A minibinder for a bacterial miniconductance mechanosensitive channel

The target was the miniconductance mechanosensitive channel from bacteria.

Target sequence: MTDTFKNWRGMSNSGCRRMKRSLFIDQSSVHFMSDEEQQKLKDFLLLDQYLNAKNSEIEEFNKHLSNQSRYNKRRLTNIGTFRAYVEFYLRQHKGIAQNQTIIVRQLQPTSQGLPLEIYAFTNTIAWVSYEAIQSDIFDHLIAILPEFGLRVYQAPSGHDLQRLTAEIHPS

Starting binder sequence: MSPAEQMDELDKIYKVPLLKMIALQSKNIEMGLAAAKDPAKRKEYEAFKKEYDAKDKEFDAFAAVIFARKKELYELMQ

A model of the two together, with the target as the first chain:
Amino acid sequence: MTDTFKNWRGMSNSGCRRMKRSLFIDQSSVHFMSDEEQQKLKDFLLLDQYLNAKNSEIEEFNKHLSNQSRYNKRRLTNIGTFRAYVEFYLRQHKGIAQNQTIIVRQLQPTSQGLPLEIYAFTNTIAWVSYEAIQSDIFDHLIAILPEFGLRVYQAPSGHDLQRLTAEIHPS
Amino acid sequence: MSPAEQMDELDKIYKVPLLKMIALQSKNIEMGLAAAKDPAKRKEYEAFKKEYDAKDKEFDAFAAVIFARKKELYELMQ
């Protein structure tokens, strides 16, 4: 616990709202990216630097393999690229507190899909409806999945949503 | 007007421009993707992008004023 965190909570006295919610991905849509897929995604301003850096890391890792068989090589995935996109998207989103924790992480697969968890804070919980910001983000992420060749899995039950969804507190 | 009441008014002033800017961000991404897939749409996107960048800059300046005033009001309430 730090004095900086305490001061931030004071500045957000009306409620800095935690958003902790997963997008459930259809596991069958996860695949290694072809060169053609990568080229299409490099046209995104957010992704060209990521893809170039990631390909360099992959080349360096593969160079150290004693056997260049396809079984041993690391390859770029669409889910990893989508995860990077989500992080860049959140770091530009006007409704997300940029000086608070932003984490995008893949959790263990479930019978209800592959969870991609978003953990962040709305910067204006007291100023703007938390629900509107969260819905805008997730509607966008669902709509853009096909550009990565990904599909949404069936939404979890109401009980599962209560455990996975951040609280909704209208301002 | 009390500091608490002024804080509430700032929240009202900020909400609508914030939601509009968020919608513009989504449109910018959509049009950028379309222009990447179809060169015939590039000119339309470049015109939109120029206006978008100006509005984005204007919004950031507006937001900075709002946040600075809210910080002052919070300090007065202590």

All structures and effects on binding were predicted by computer, and none was measured.

Step 1. We began with tyrosine in place of Asp60, which reached from the binder's second helix to form a salt bridge with the target's Lys94. Predicted binding was weaker, so the starting sequence remained the working design. The variant could not be placed reliably on the target, but trading a charge partner of the lysine for a bulky ring was a likely cause.

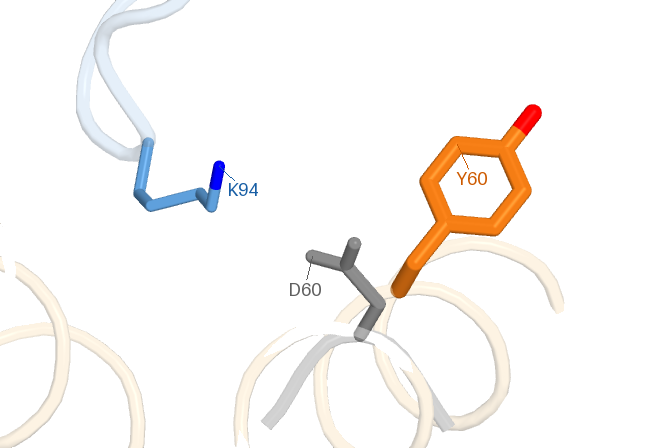
Tyrosine in place of Asp60 near the target's Lys94, with the old side chain gray, the new one orange and the target blue. Only one of the repeated predictions is pictured each time, with dashes for its possible hydrogen bonds; the description keeps to bonds found in a majority of the models.

Step 2. Next came glutamine in place of Met21, a first-helix residue that rested against the same target lysine. This design came out behind in the prediction and was dropped. Its position on the target was uncertain, though a polar amide may have covered the lysine's hydrocarbon stem less well than methionine.

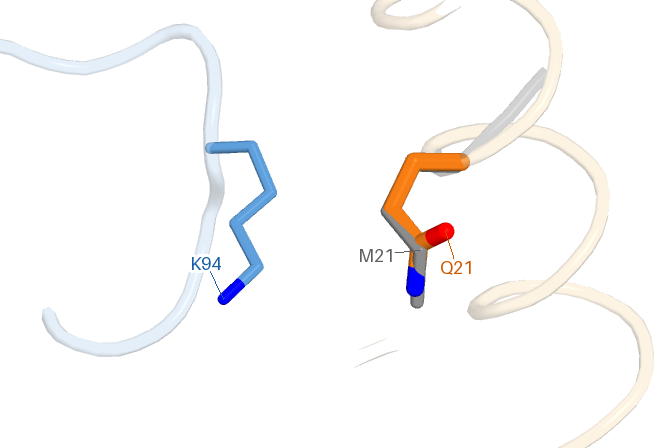
Glutamine in place of Met21, overlaid on the earlier pose beside the target's Lys94.

Step 3. The second helix received leucine in place of Asp56, another salt-bridge partner of the target's Lys94. The replacement was expected to reduce affinity, and aspartate stayed. No dependable complex emerged. Leucine is close to aspartate in size but nonpolar, which pointed to the lost pairing with the lysine.

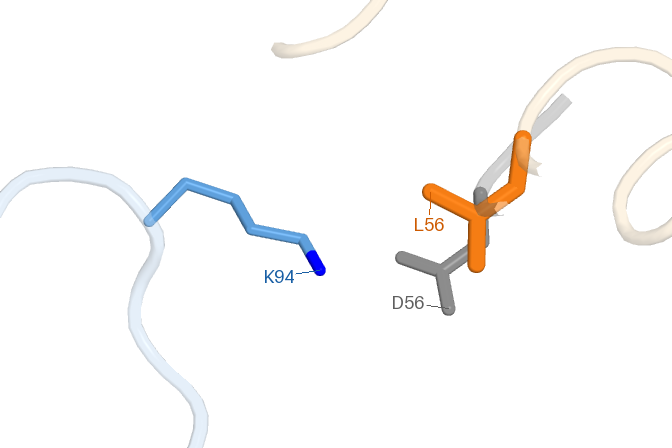
Leucine in place of Asp56, overlaid on the earlier pose with the target's Lys94.

Step 4. Two replacements came together: methionine in place of Ile22 on the first helix, and tryptophan in place of Tyr74 on the second. The isoleucine had touched the target's His93 and Asp136, and the tyrosine its Asn13. The pair was predicted to bind better and entered the working design. Met22 kept both neighbors and added the target's Ile133, Trp74 lay against the target's Ser14, and the binder's Phe67 gained contact with the target's Met11. A longer, flexible chain or a broader ring could each have improved the fit, so neither could take sole credit.

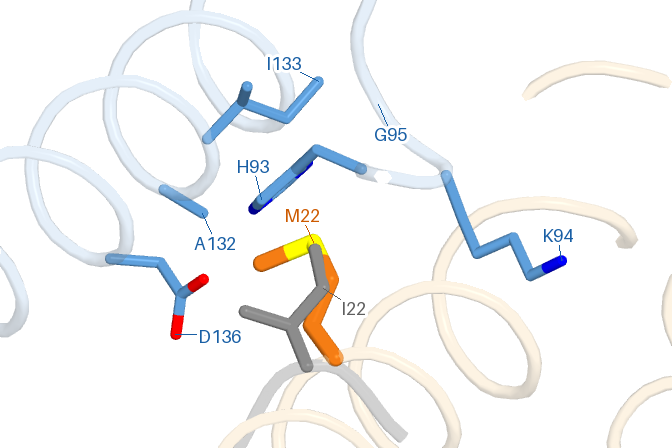
Methionine in place of Ile22, among target residues including His93, Ile133 and Asp136.

Step 5. The first helix then took lysine in place of Met21 and histidine in place of Met22. On the target, the former methionine had contacted Lys94, and the latter His93, Ile133 and Asp136. Predicted binding was far weaker, and both methionines were retained. The new contacts could not be established. Lysine may have repelled the target's Lys94, or the rigid, polar histidine may have fitted poorly, but this step did not separate them.

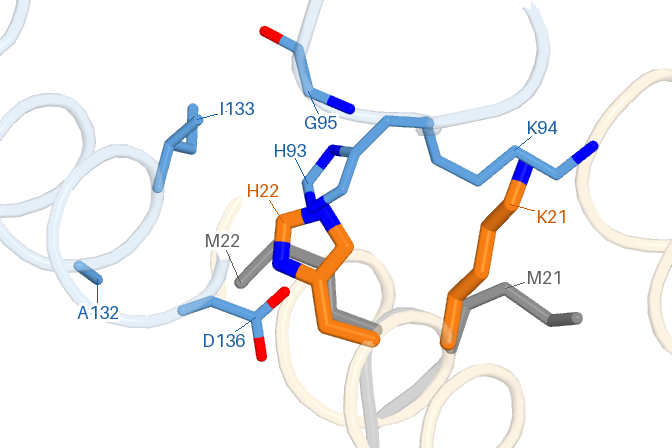
Lysine in place of Met21 and histidine in place of Met22, overlaid on the earlier pose near the target's His93, Lys94, Ile133 and Asp136.

Step 6. This step put glutamate in place of Lys71, a second-helix residue that leaned on the target's Met11. The variant came out far behind in the prediction and was set aside. It had no trustworthy bound arrangement. Lysine's longer stem may have suited the methionine, although that contact hardly explained so large a loss.

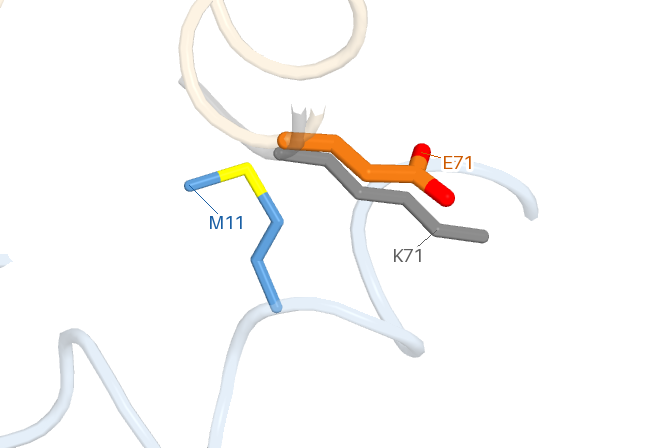
Glutamate in place of Lys71, overlaid on the earlier pose next to the target's Met11.

Step 7. The second helix was given asparagine in place of Asp60 and aspartate in place of Phe67. Asp60 had paired with the target's Lys94, while Phe67 had touched its Trp8, Met11 and Asn123. Predicted binding was about the same, and the working design stood. The binder shifted, with Asn60 hydrogen-bonding to the lysine and Asp67 finding no lasting partner. A compact polar group apparently could serve at position 60, though the contacts did not explain why losing the ring was tolerated.

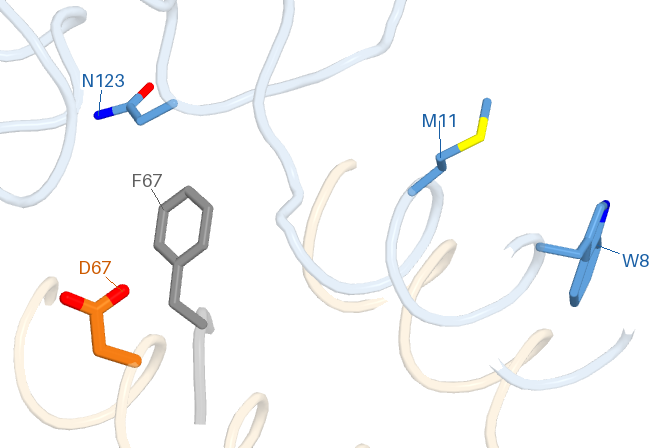
Aspartate in place of Phe67, with the target's Trp8, Met11 and Asn123.

Step 8. Back on the first helix came methionine in place of Ser26, which had only grazed the target's Asp136. This design was predicted to bind much worse, so serine stayed. Where the variant would sit was unclear. A long nonpolar chain probably lacked room there, and it offered no hydroxyl to the nearby carboxylate.

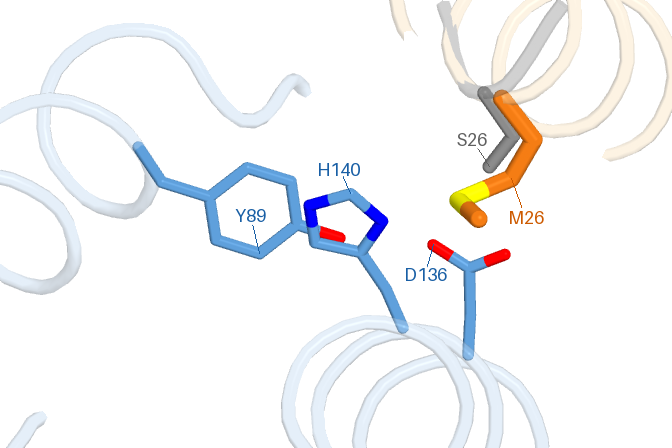
Methionine in place of Ser26, overlaid on the earlier pose by the target's Tyr89, Asp136 and His140.

Step 9. The next replacement was arginine in place of Lys70, a second-helix residue with no consistent target contact. Predicted binding was far stronger, and arginine joined the working design. The binder shifted, its Phe67 left the target's Met11, and Arg70 brushed the target's Ser14, Gly15, Thr124 and Ile125. Since the charge was unchanged, arginine's reach and broad hydrogen-bonding tip may have suited these loops, although such light contacts only partly explained the gain.

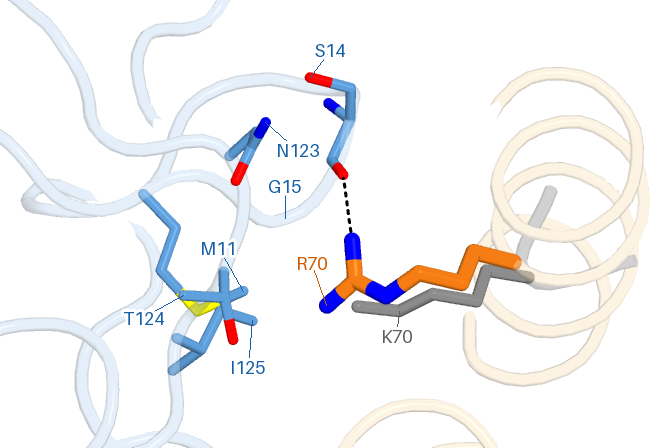
Arginine in place of Lys70, near target residues including Ser14, Gly15, Thr124 and Ile125.

Step 10. The first helix now carried tyrosine in place of Met22, which had nestled among the target's His93, Ile133 and Asp136. The replacement was expected to reduce affinity sharply and was discarded. No reliable pose was found, but a site that accepted isoleucine and methionine may have been too tight for a rigid ring.

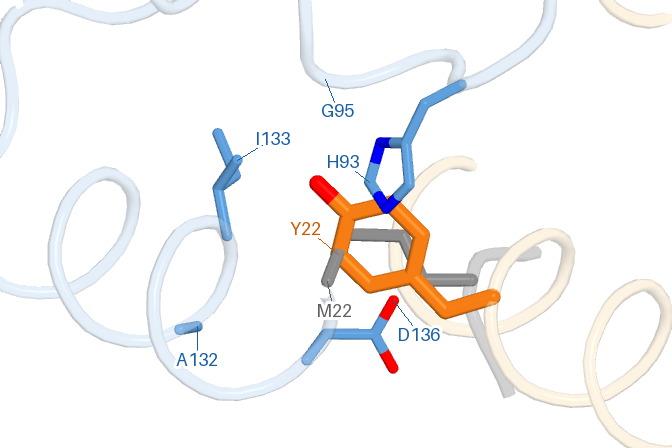
Tyrosine in place of Met22, with target residues including His93, Ile133 and Asp136.

Step 11. Near the end of the second helix came phenylalanine in place of Trp74. Tryptophan had lain against the target's Asn13 and Gly15 and hydrogen-bonded to the Asn13 backbone. The two designs came out about level in the prediction, and tryptophan was kept. Phe74 touched the target's Asn13 and Ser14. Elsewhere, the binder's Lys15 met the target's Val128, and the binder's Ser26 hydrogen-bonded to the target's Asp136, gains that may have offset the lost bond.

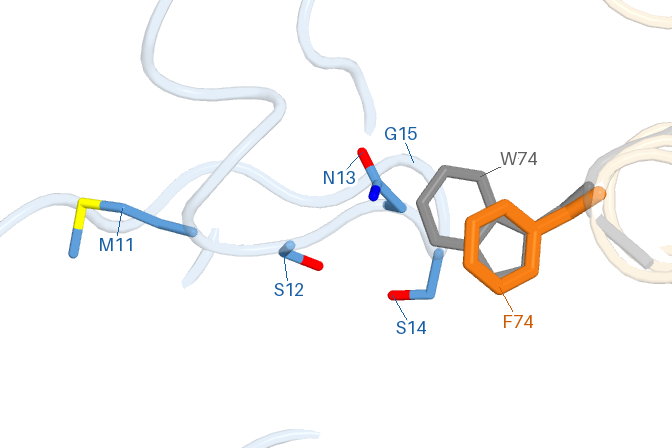
Phenylalanine in place of Trp74, alongside the target's Met11 through Gly15.

Step 12. This step put tryptophan in place of Asp60, the second-helix residue still salt-bridged to the target's Lys94. The variant was predicted to bind far worse and went no further. Trp60 lay against the lysine, but the binder moved and its Gln25 lost its packing against that residue. Together with the earlier tyrosine, this suggested that a large ring was a poor substitute for a small polar partner.

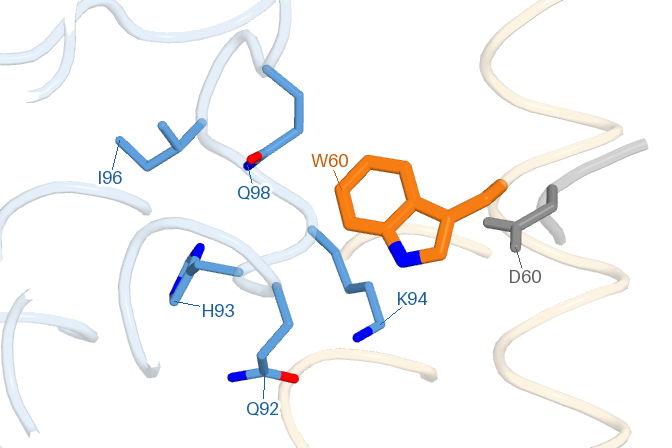
Tryptophan in place of Asp60, near target residues including Gln92, His93 and Lys94.

Step 13. One helical turn away came tyrosine in place of Asp56, which had also formed a salt bridge with the target's Lys94. Predicted binding was much weaker, leaving the working design unchanged. The bound geometry was unresolved. With both leucine and tyrosine behind, the missing carboxylate seemed the common cause, perhaps compounded here by bulk.

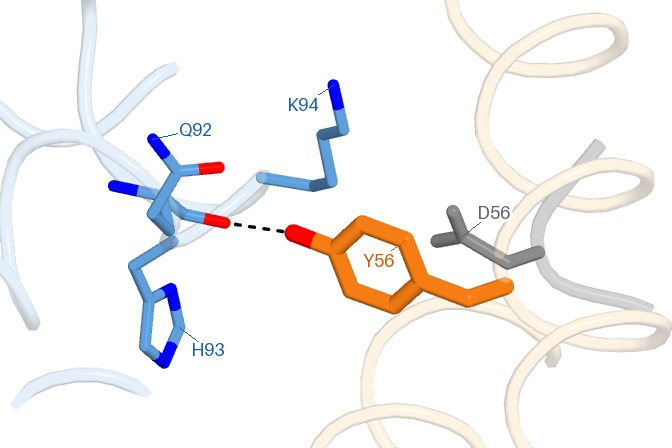
Tyrosine in place of Asp56, with the target's Gln92, His93 and Lys94.

Step 14. Early in the first helix came leucine in place of Asp8, which had no persistent contact with the target. The replacement was expected to enhance affinity and was carried forward. Leu8 made only glancing contact with the target's Ile125. However, the binder's Asp11 gained hydrogen bonds to the backbone of the target's Ile125 and Ala126, and the binder's Leu18 met the target's Gly95. A nonpolar neighbor for the isoleucine may have helped the helix settle against that loop.

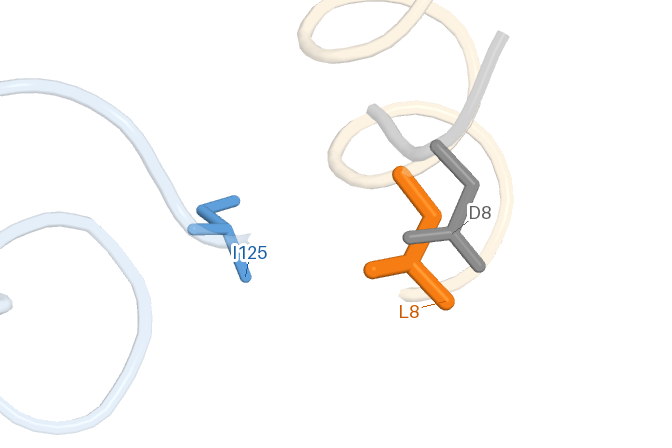
Leucine in place of Asp8, beside the target's Ile125.

Step 15. The same helix then took arginine in place of Met22, the neighbor of the target's His93, Ile133 and Asp136. This design came out far behind in the prediction, and methionine remained. Although the target's aspartate offered a possible salt bridge, no convincing complex appeared. Fitting a long, charged side chain beside the target's isoleucine probably cost more than any pairing could repay.

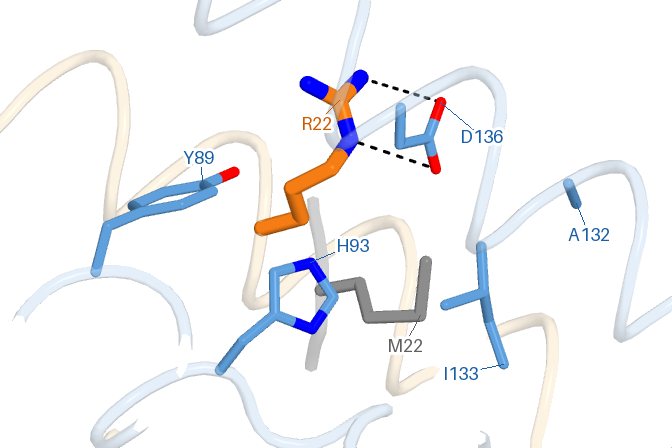
Arginine in place of Met22, among target residues including His93, Ile133 and Asp136.

Step 16. Phenylalanine in place of Trp74 was tried again, now with Leu8 in the binder and the second-helix tryptophan resting on the target's Met11. Predicted binding was weaker, so tryptophan stayed. Phe74 touched the target's Ser14 instead, while the binder's Leu18 and Leu33 gained contact with the target's Ile133 and Ile144, respectively. The smaller ring may have given up useful packing on the methionine. The contrast with step 11 suggested that its cost depended on the rest of the design.

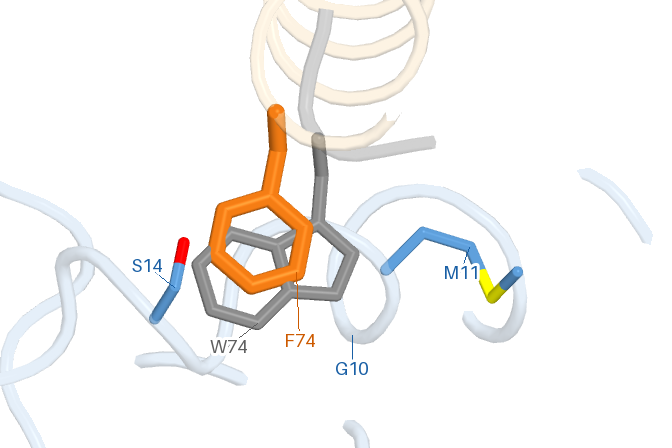
Phenylalanine in place of Trp74, with the target's Gly10, Met11 and Ser14.

Step 17. The first helix received tryptophan in place of Leu18, which had sat against the target's Lys94 and Gly95. The variant was predicted to bind much worse and was not kept. Trp18 retained those neighbors, added the target's Val128 and Ile133, and hydrogen-bonded to the Lys94 backbone. The binder shifted, and its Met22 and Leu33 also gained contacts. However, its Asp11 lost the hydrogen bond to the target's Ile125 backbone, and its Tyr14 lost those to the target's Lys94 backbone and Asn123. The large ring seemed to displace interactions worth more than those it added.

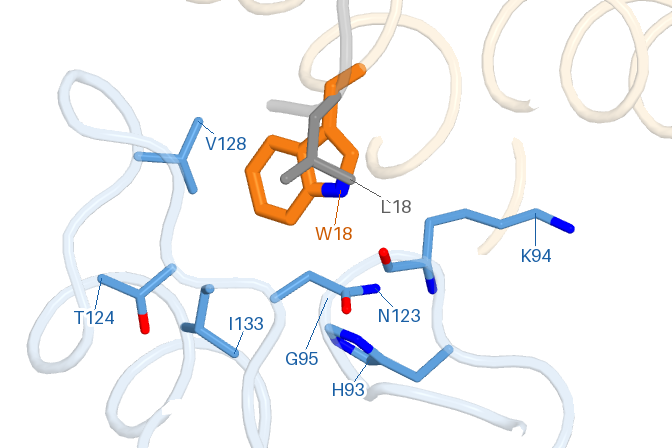
Tryptophan in place of Leu18, near target residues including Lys94, Gly95, Val128 and Ile133.

The best design overall was the one from step 14, carrying Leu8, Met22, Arg70 and Trp74. It had a confidently modelled interface and was predicted to bind far better than the start.

Final binder sequence: MSPAEQMLELDKIYKVPLLKMMALQSKNIEMGLAAAKDPAKRKEYEAFKKEYDAKDKEFDAFAAVIFARRKELWELMQ

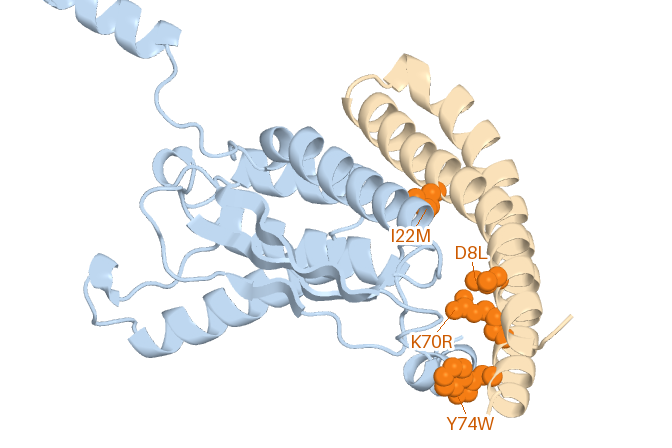
The final complex, with the target pale blue, the binder pale orange and the side chains that differ from the start as orange spheres.

So what did this target want? The predictions favored surrounding its Lys94, with the binder's Asp56 and Asp60 meeting the charge and Leu18, Met21 and Phe59 supplying nonpolar packing. They favored an aliphatic chain at binder position 22 and the small Ser26, which hydrogen-bonded to the target's Asp136. Further along, in positions never varied, the binder's Ile29 lay against the target's Tyr89 and His140, Leu33 and Ala36 against the target's Phe44, and Lys37 paired with the target's Glu147.

At the target's loops, the predictions favored hydrogen-bonding partners. In the final model, the binder's Arg70 bonded to the backbone of the target's Gly15 and Asn123, and the binder's Asp11, Tyr14 and Gln25 also reached target backbone. Leucine was preferred to aspartate at binder position 8, and with it present, tryptophan to phenylalanine at 74.

The predictions argued against removing the binder's acid at 56, and against large rings at 18, 22 or 60, polar residues at 21, arginine at 22, methionine at 26 and glutamate at 71.